Side-chain changes in a nanobody against an OmpR family regulator

Our target is a DNA-binding response regulator of the OmpR family, from the Rhizobium/Agrobacterium group: MADRLILLLEDQPLISLDIEEALTDKGMSNFVTLRSQKEAMAWLERSSPDFVLLDLYLNDGDSQPVLARLQKNSIPFMIYTGSEKPPEWNAALFEGSEWMSKPSDPDALADRIRTRLAVI

Our starting nanobody, numbered sequentially and not by an antibody scheme, is: QVQLVESGGGVVQPGRSLRLSCAASGFTFLVLRSGWYRQAPGKQRELVASIRVLSGFTNYADSVKGRFTISRDNSKNTMYLQMNSLKPEDTAVYYCAKKAYVSYTYETYWGQGTQVTVSS

Backbone model:
Amino acid sequence: MADRLILLLEDQPLISLDIEEALTDKGMSNFVTLRSQKEAMAWLERSSPDFVLLDLYLNDGDSQPVLARLQKNSIPFMIYTGSEKPPEWNAALFEGSEWMSKPSDPDALADRIRTRLAVI
Amino acid sequence: QVQLVESGGGVVQPGRSLRLSCAASGFTFLVLRSGWYRQAPGKQRELVASIRVLSGFTNYADSVKGRFTISRDNSKNTMYLQMNSLKPEDTAVYYCAKKAYVSYTYETYWGQGTQVTVSS
């Protein structure tokens, strides 16, 4: 559990610090936080996370390329966003996805991630 | 020099109320979470209530939900715990705590504690 690798894709530093603290408090201390779609795509070329938490929109664009990569590689993920599901995006990108809306309690978010990791 | 000072503890009869205060000073770094913990004799220290500083989300132990309320007054740098309908099992030393992000680590700062005793 504690050694499962979590990728956090979140461009707002204070939001990511809250999520990171909540994860650490609950024994999930193995995570990487990235703030851009390009950075995430480059990282995914050389690394395979056990779980991804991502926003739909990042500082350099949307997360469609990341979502496509996660689906292709069957990497579990959860969407954490203040946005509605964009109807113009390919519906396959969201297959099997779970959503939590911003703002959510970081402790509740961390608890949900822990539950997701236990099923994997 | 960081300082947390609790006050408001005492001896009260079951069913009565107390309000604890935690005055903070010397925090020049980012505080992510503030809270109240308690430790009864022979028991481990447990979370009672917490508040996320940036978002305002609160979390409560099941044993105190509906009876205790955490709040804060940022202008006085003071956090409160309103404890209603007190029970003998609420008897403990109550500590205020703040979790901060300092030099790329999460550090917890504790007060000295204040005794709450609920007995007939």
């Amino acid at each position: 559990m504690a050694d499962r690798l979590i990728l956090l894709l979140e461009d707002q530093p204070l939001i990511s610090l809250d999520i990171e603290e909540a994860l650490t408090d609950k024994g999930m201390s193995n995570f990487v936080t990235l703030r851009s779609q390009k950075e995430a795509m480059a990282w995914l070329e050389r690394s395979s996370p056990d779980f991804v938490l991502l926003d739909l929109y990042l500082n350099d664009g949307d997360s469609q390329p990341v979502l496509a990569r996660l689906q292709k590689n069957s990497i579990p993920f959860m969407i954490y966003t203040g946005s509605e599901k964009p109807p113009e995006w390919n519906a396959a990108l969201f297959e099997g996805s779970e959503w939590m809306s911003k703002p959510s309690d970081p402790d509740a978010l961390a608890d949900r991630i822990r539950t997701r990791l236990a099923v994997i | 020099q960081v300082q947390l000072v609790e006050s408001g503890g005492g001896v009260v009869q079951p069913g009565r109320s107390l309000r604890l205060s935690c005055a903070a000073s010397g925090f020049t770094f980012l505080v992510l979470r503030s809270g109240w913990y308690r430790q009864a004799p022979g028991k481990q220290r447990e979370l009672v209530a917490s508040i996320r500083v940036l978002s305002g989300f609160t979390n409560y132990a099941d044993s105190v939900k509906g009876r205790f309320t955490i709040s804060r007054d940022n202008s006085k740098n003071t956090m409160y715990l309103q404890m209603n309908s007190l029970k003998p099992e609420d008897t403990a030393v109550y500590y205020c705590a703040k979790k901060a992000y300092v030099s790329y680590t999460y550090e917890t700062y504790w007060g000295q504690g204040t005794q709450v005793t609920v007995s007939s």

All structures and binding effects here are model predictions, not experimental findings.

1. We begin with L32N, in the binder's CDR1, where leucine rests against target E21. The predicted direction for binding is downward. Asparagine only grazes target L17 and D18, and binder K99 stops packing against target E21. The leucine probably supplies a nonpolar surface that helps organize this patch, so the starting sequence remains our working design.

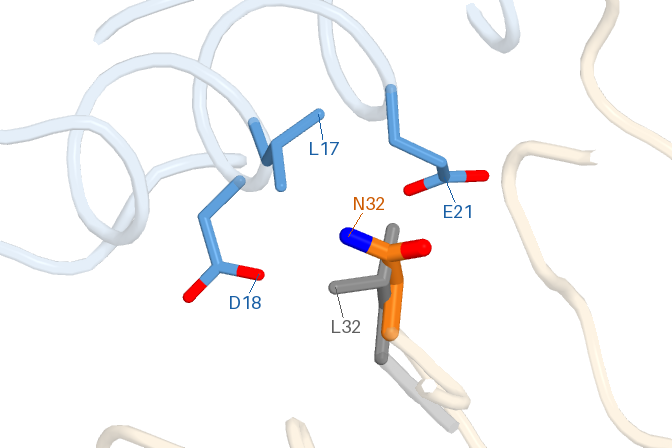
L32N near target L17, D18 and E21, with the old side chain in gray, the new one in orange and target residues in blue. Each close-up shows one of several predicted models, with close polar atoms joined by dashes; the text goes by what most predictions agree on, which may be fewer bonds.

2. L54D puts an aspartate in CDR2, replacing a leucine that lies against target L14. Predicted affinity goes down sharply. The mutant cannot be placed reliably on the target, so we have no new contacts to read. A negative charge is plausibly a poor partner for a leucine, especially with target D18 nearby. We keep L54.

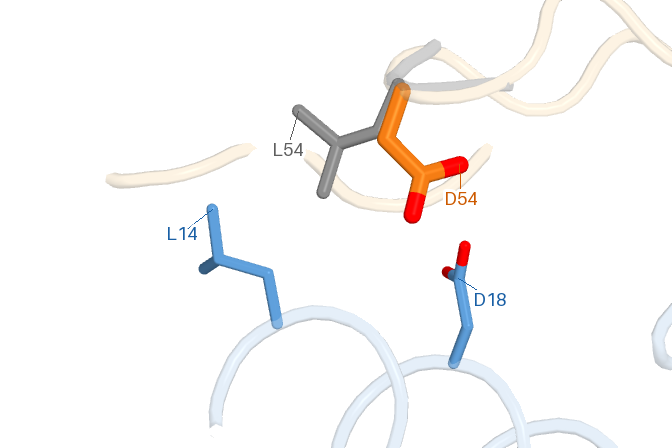
L54D laid onto the earlier design's pose, with target L14 and D18.

3. R33Y changes a CDR1 arginine that forms salt bridges with target E21, D25 and D107. Swapping in tyrosine is expected to leave us with a weaker binder. The ring finds no lasting contact with the target. This acidic cluster seems to need a positive charge from position 33, and the arginine stays.

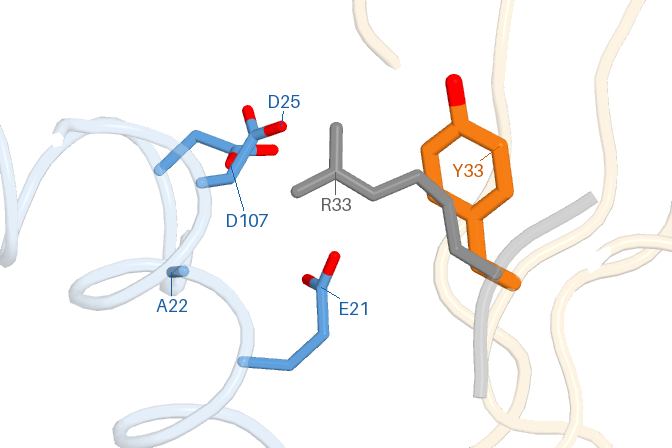
R33Y with target E21, A22, D25 and D107.

4. Now take F57K, in CDR2, where phenylalanine lies along the target loop of P103, S104 and D105. We would expect this mutant to bind far more weakly than the working design. No dependable bound arrangement emerges. The loop likely needs a broad nonpolar face, which lysine cannot offer even though its charge complements target D105. We retain F57.

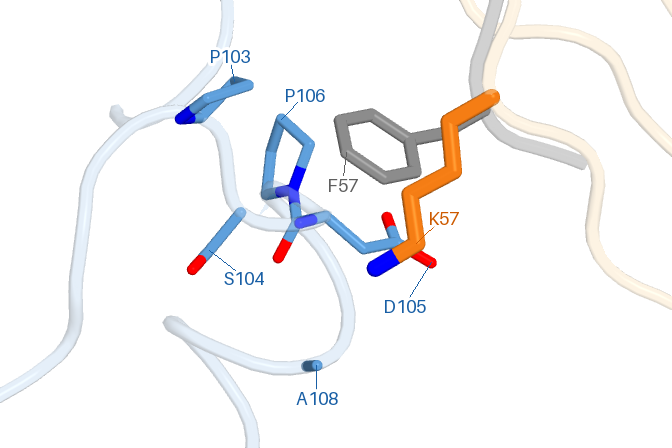
F57K laid onto the earlier design's pose, with target P103, S104, D105, P106 and A108.

5. Y101F removes the hydroxyl from a CDR3 tyrosine that leans on target L17. In sum, predicted binding shows no real movement. Phenylalanine meets the same leucine, which suggests that the ring makes the contact and the hydroxyl adds little. The working design keeps Y101.

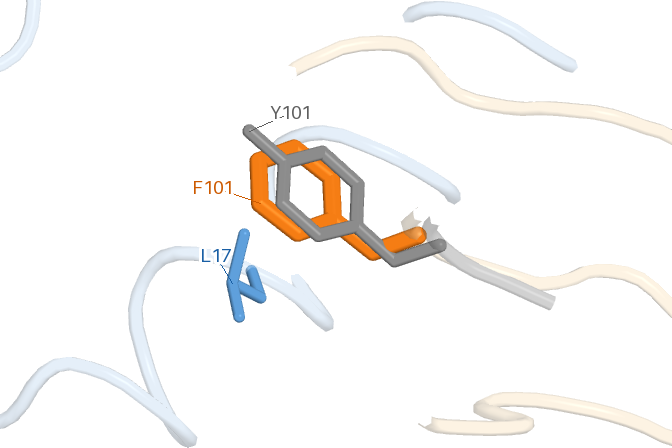
Y101F beside target L17.

6. Y106F makes the same change elsewhere in CDR3, at a tyrosine that hydrogen-bonds to target E20 and sits against E20 and E21. Predicted affinity goes up. The hydrogen bond disappears, but phenylalanine covers target L17 and T24 as well as E20 and E21. The shorter side chain may settle more fully against this helix, where even the glutamates offer nonpolar stems. We carry Y106F forward.

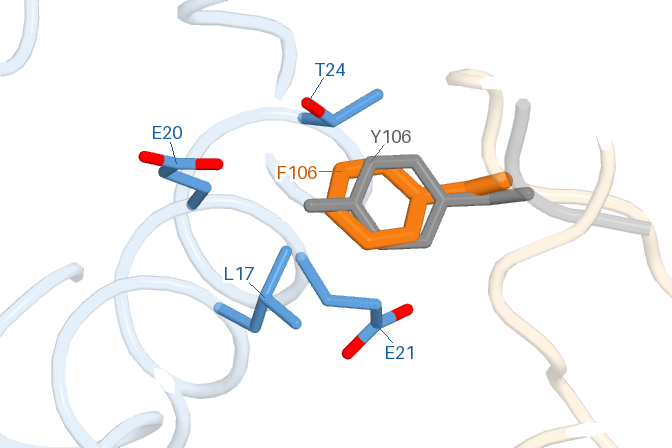
Y106F with target L17, E20, E21 and T24.

7. F106H replaces that phenylalanine, which spans target L17, E20, E21 and T24, with a smaller, polar ring. The swap is predicted to leave an about equally good binder. Histidine loses target T24, holds the other contacts and restores a hydrogen bond to E20. The loss and gain may cancel, and polarity itself appears acceptable here. We continue with F106.

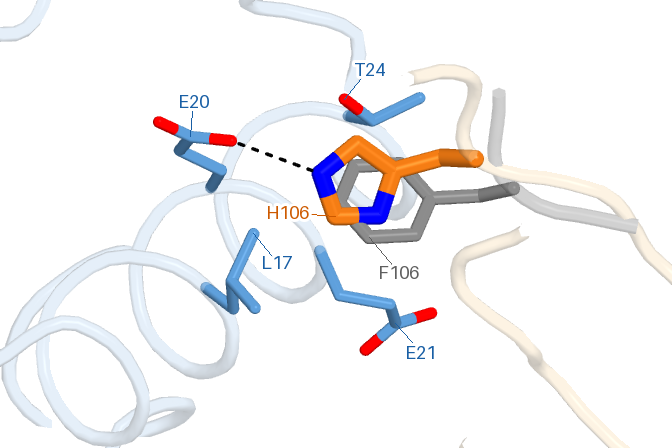
F106H with target L17, E20, E21 and T24.

8. K99R alters a CDR3 lysine that lies against target E21 and forms salt bridges with E21 and D25. We would expect this mutant to bind more tightly than the working design. Arginine keeps the packing and salt bridge at target E21 but gives up D25. Elsewhere, binder N59 gains hydrogen bonds to target D105 and D107, while binder R33 loses its bridge to D107. The local contacts do not explain the gain, which may come from a small shift across the interface. K99R joins the working design.

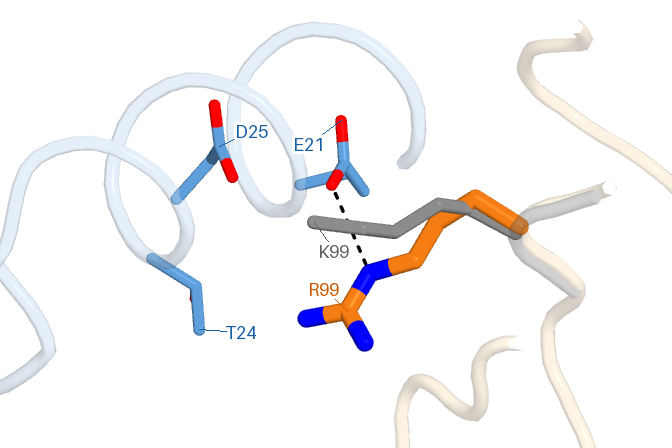
K99R with target E21, T24 and D25.

9. F57L returns us to the CDR2 ring that covers target P103, S104 and D105. The computed effect on binding points downward. Leucine still reaches target S104 and D105 but misses P103. Aromatic rings often stack well on proline, so together with the lysine mutant this suggests that both shape and nonpolar character matter. F57 stays.

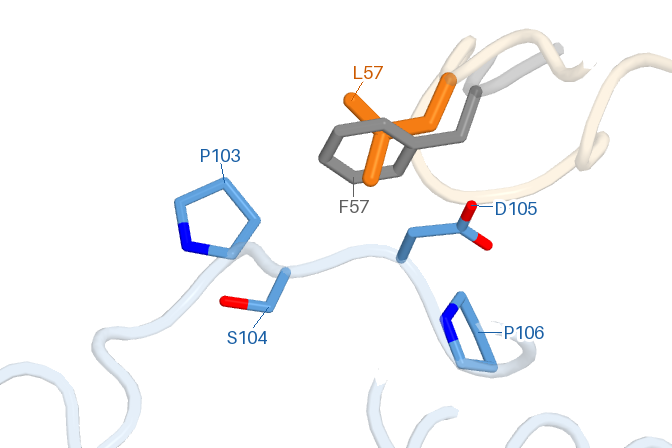
F57L with target P103, S104, D105 and P106.

10. T58S takes a methyl group from the neighboring CDR2 threonine, which only brushes target D105. Predicted affinity stays about the same. Serine makes equally faint contact, so the methyl probably contributes little to the interface. We leave T58 in place.

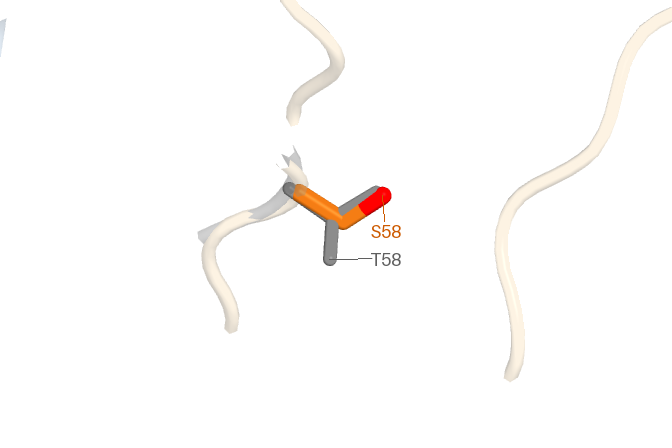
T58S, with no target residue close enough to be drawn.

11. R99Y replaces the CDR3 arginine that lies against target E21 and pairs with its charge. With tyrosine swapped in, the nanobody is predicted to be a weaker binder. The ring hardly reaches target E21, and binder F106 loses contact with target T24. Lysine and arginine both form a salt bridge here, so a long, positive side chain seems to be what counts. We keep R99.

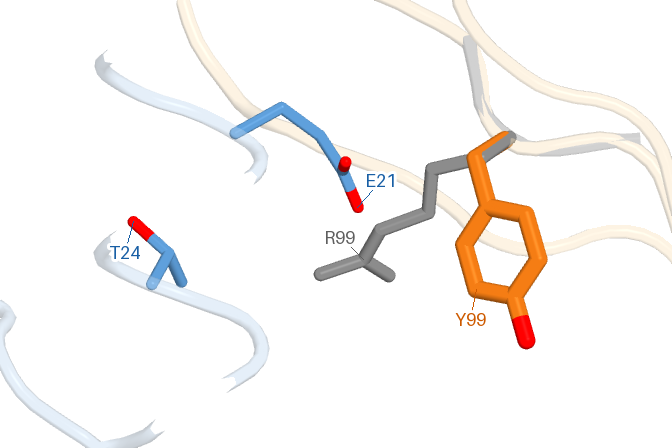
R99Y with target E21 and T24.

12. R52W changes a CDR2 arginine that forms salt bridges with target D18, E21 and D107 and rests on P106. We would expect tighter binding from this mutant than from the working design. Tryptophan fits against target D18, A22, P106 and D107 and hydrogen-bonds to D105 and D107. Binder R33 also regains its bridge to target D107, and binder N59 now packs against that aspartate. Filling the space between these target segments apparently outweighs the lost charge pairs. We adopt R52W.

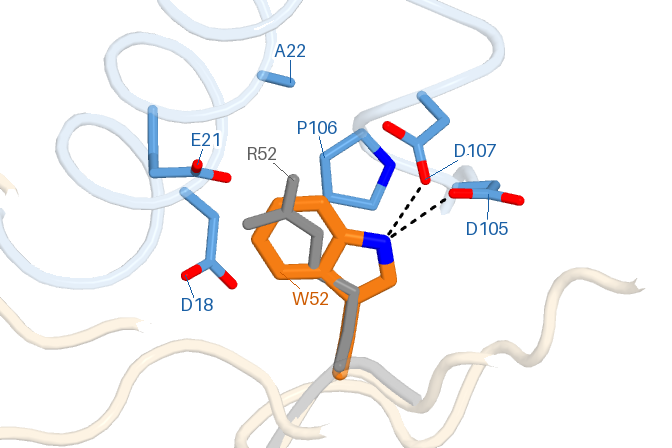
R52W with target D18, E21, A22, D105, P106 and D107.

13. L30P introduces proline into CDR1, where leucine contacts target L14. Overall, predicted binding is essentially level. Proline only skims target L14, binder L54 picks up target I15, and binder N59 loses its packing against target D107. These changes may offset one another, or position 30 may simply matter little. The working design retains L30.

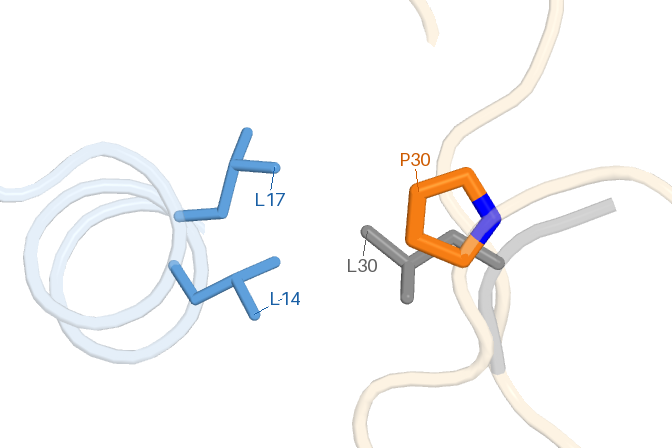
L30P with target L14 and L17.

14. W52F shrinks the CDR2 ring that sits against target D18, A22, P106 and D107 and hydrogen-bonds to D105 and D107. Predicted affinity falls. Phenylalanine still meets target D18, P106 and D107, but A22 and the hydrogen bonds are lost, as is the packing of binder N59 against target D107. Tryptophan's advantage probably lies in its size and hydrogen bonding, so W52 stays.

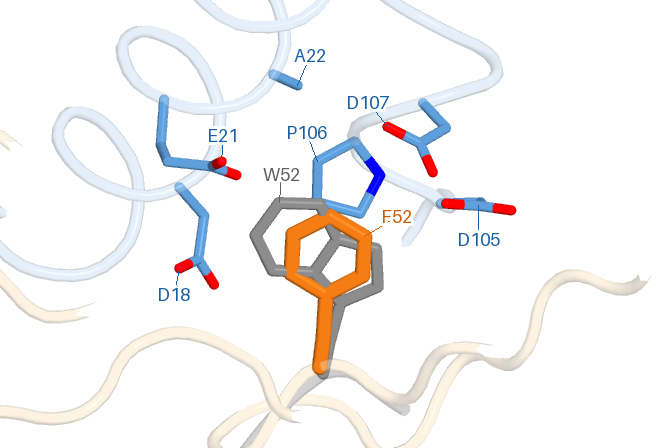
W52F with target D18, E21, A22, D105, P106 and D107.

15. N59R replaces a CDR2 asparagine that hydrogen-bonds to target D105 and D107 and lies against the latter. Putting in arginine is expected to leave the binder about as strong as before. It keeps the packing and trades the hydrogen bonds for a salt bridge with target D107, but it also comes close to the positive target K26. That repulsion may help cancel any benefit. We stay with N59.

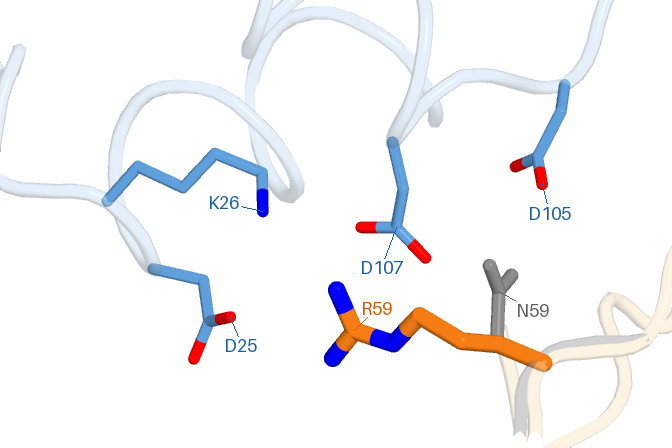
N59R with target D25, K26, D105 and D107.

16. F106W enlarges the CDR3 ring that covers target L17, E20, E21 and T24. Compared with the working design, we would expect weaker binding. Tryptophan keeps target L17, E20 and E21 but loses T24, while binder W52 gains contact with target E21. Histidine also misses T24 at no clear cost, so the likelier problem is extra bulk with no compensating hydrogen bond. We keep F106.

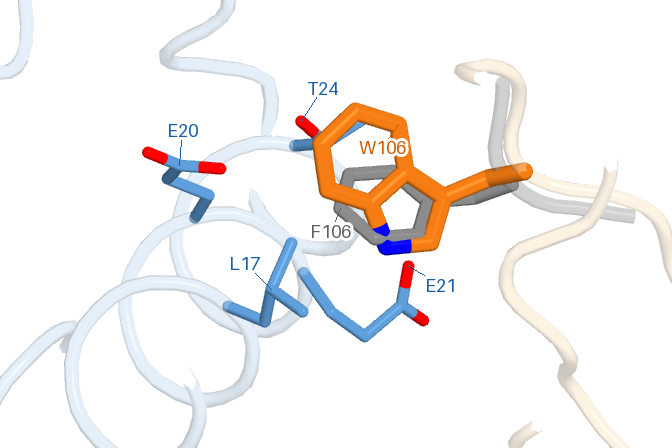
F106W with target L17, E20, E21 and T24.

17. F106M puts a flexible chain in place of the same ring, over target L17, E20, E21 and T24. The predicted direction for binding is down. Methionine makes only glancing contact with target E21. Binder R33 loses its salt bridge to that glutamate, although binder W52 now touches it. A flat, rigid ring seems better suited to this helix surface, and F106 remains.

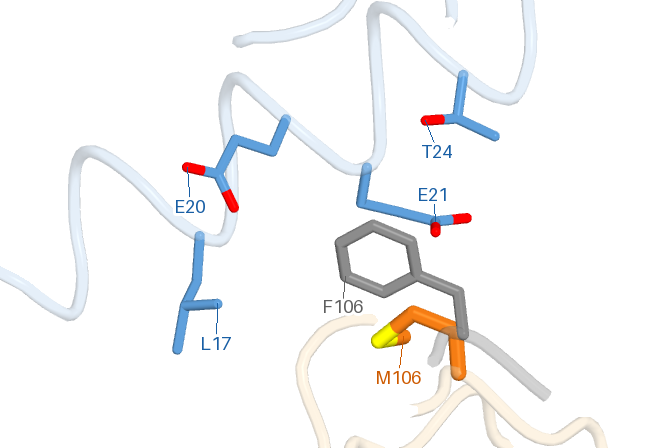
F106M with target L17, E20, E21 and T24.

The best design overall combines R52W, K99R and Y106F. It is predicted to bind far better than the starting nanobody, and its interface is modelled with confidence.

Its sequence is: QVQLVESGGGVVQPGRSLRLSCAASGFTFLVLRSGWYRQAPGKQRELVASIWVLSGFTNYADSVKGRFTISRDNSKNTMYLQMNSLKPEDTAVYYCAKRAYVSYTFETYWGQGTQVTVSS

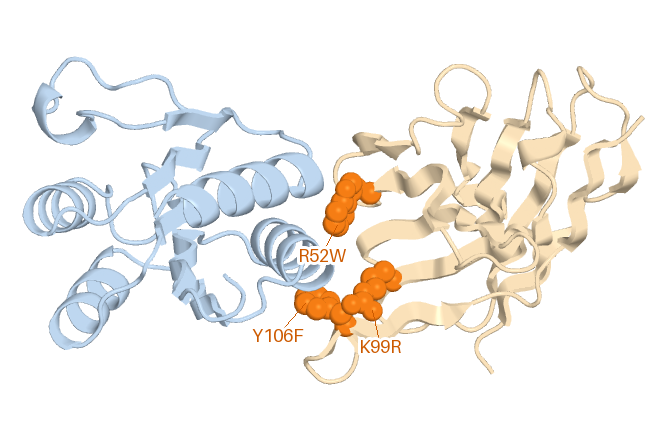
The whole final complex, with the target in pale blue, the binder in pale orange and the side chains that differ from the start as orange spheres.

So what does this target want from a binder? The predictions favor positive charge facing the acidic patch around target E21, from arginines at binder positions 33 and 99. They also favor aromatic rings matched to each site. These are tryptophan at 52, between target D18, A22 and the stretch around P106, phenylalanine at 57, along the target's P103 to D105 loop, and a compact ring at 106, where phenylalanine and histidine do about equally well.

Around that core, the predictions favor leucines at binder positions 32 and 54, the former against target L17 and E21 and the latter against target L14. Binder positions 30, 58, 59 and 101 each tolerate the one alternative tried. The changes to avoid most are aspartate at 54 and lysine at 57. The predictions also disfavor tyrosine at 33 or 99, asparagine at 32, phenylalanine in place of tryptophan at 52, leucine at 57, and a larger or ringless side chain at 106. Although this surface is acidic, they reward positive charge only at particular positions, and close-fitting rings and leucines at the other key sites.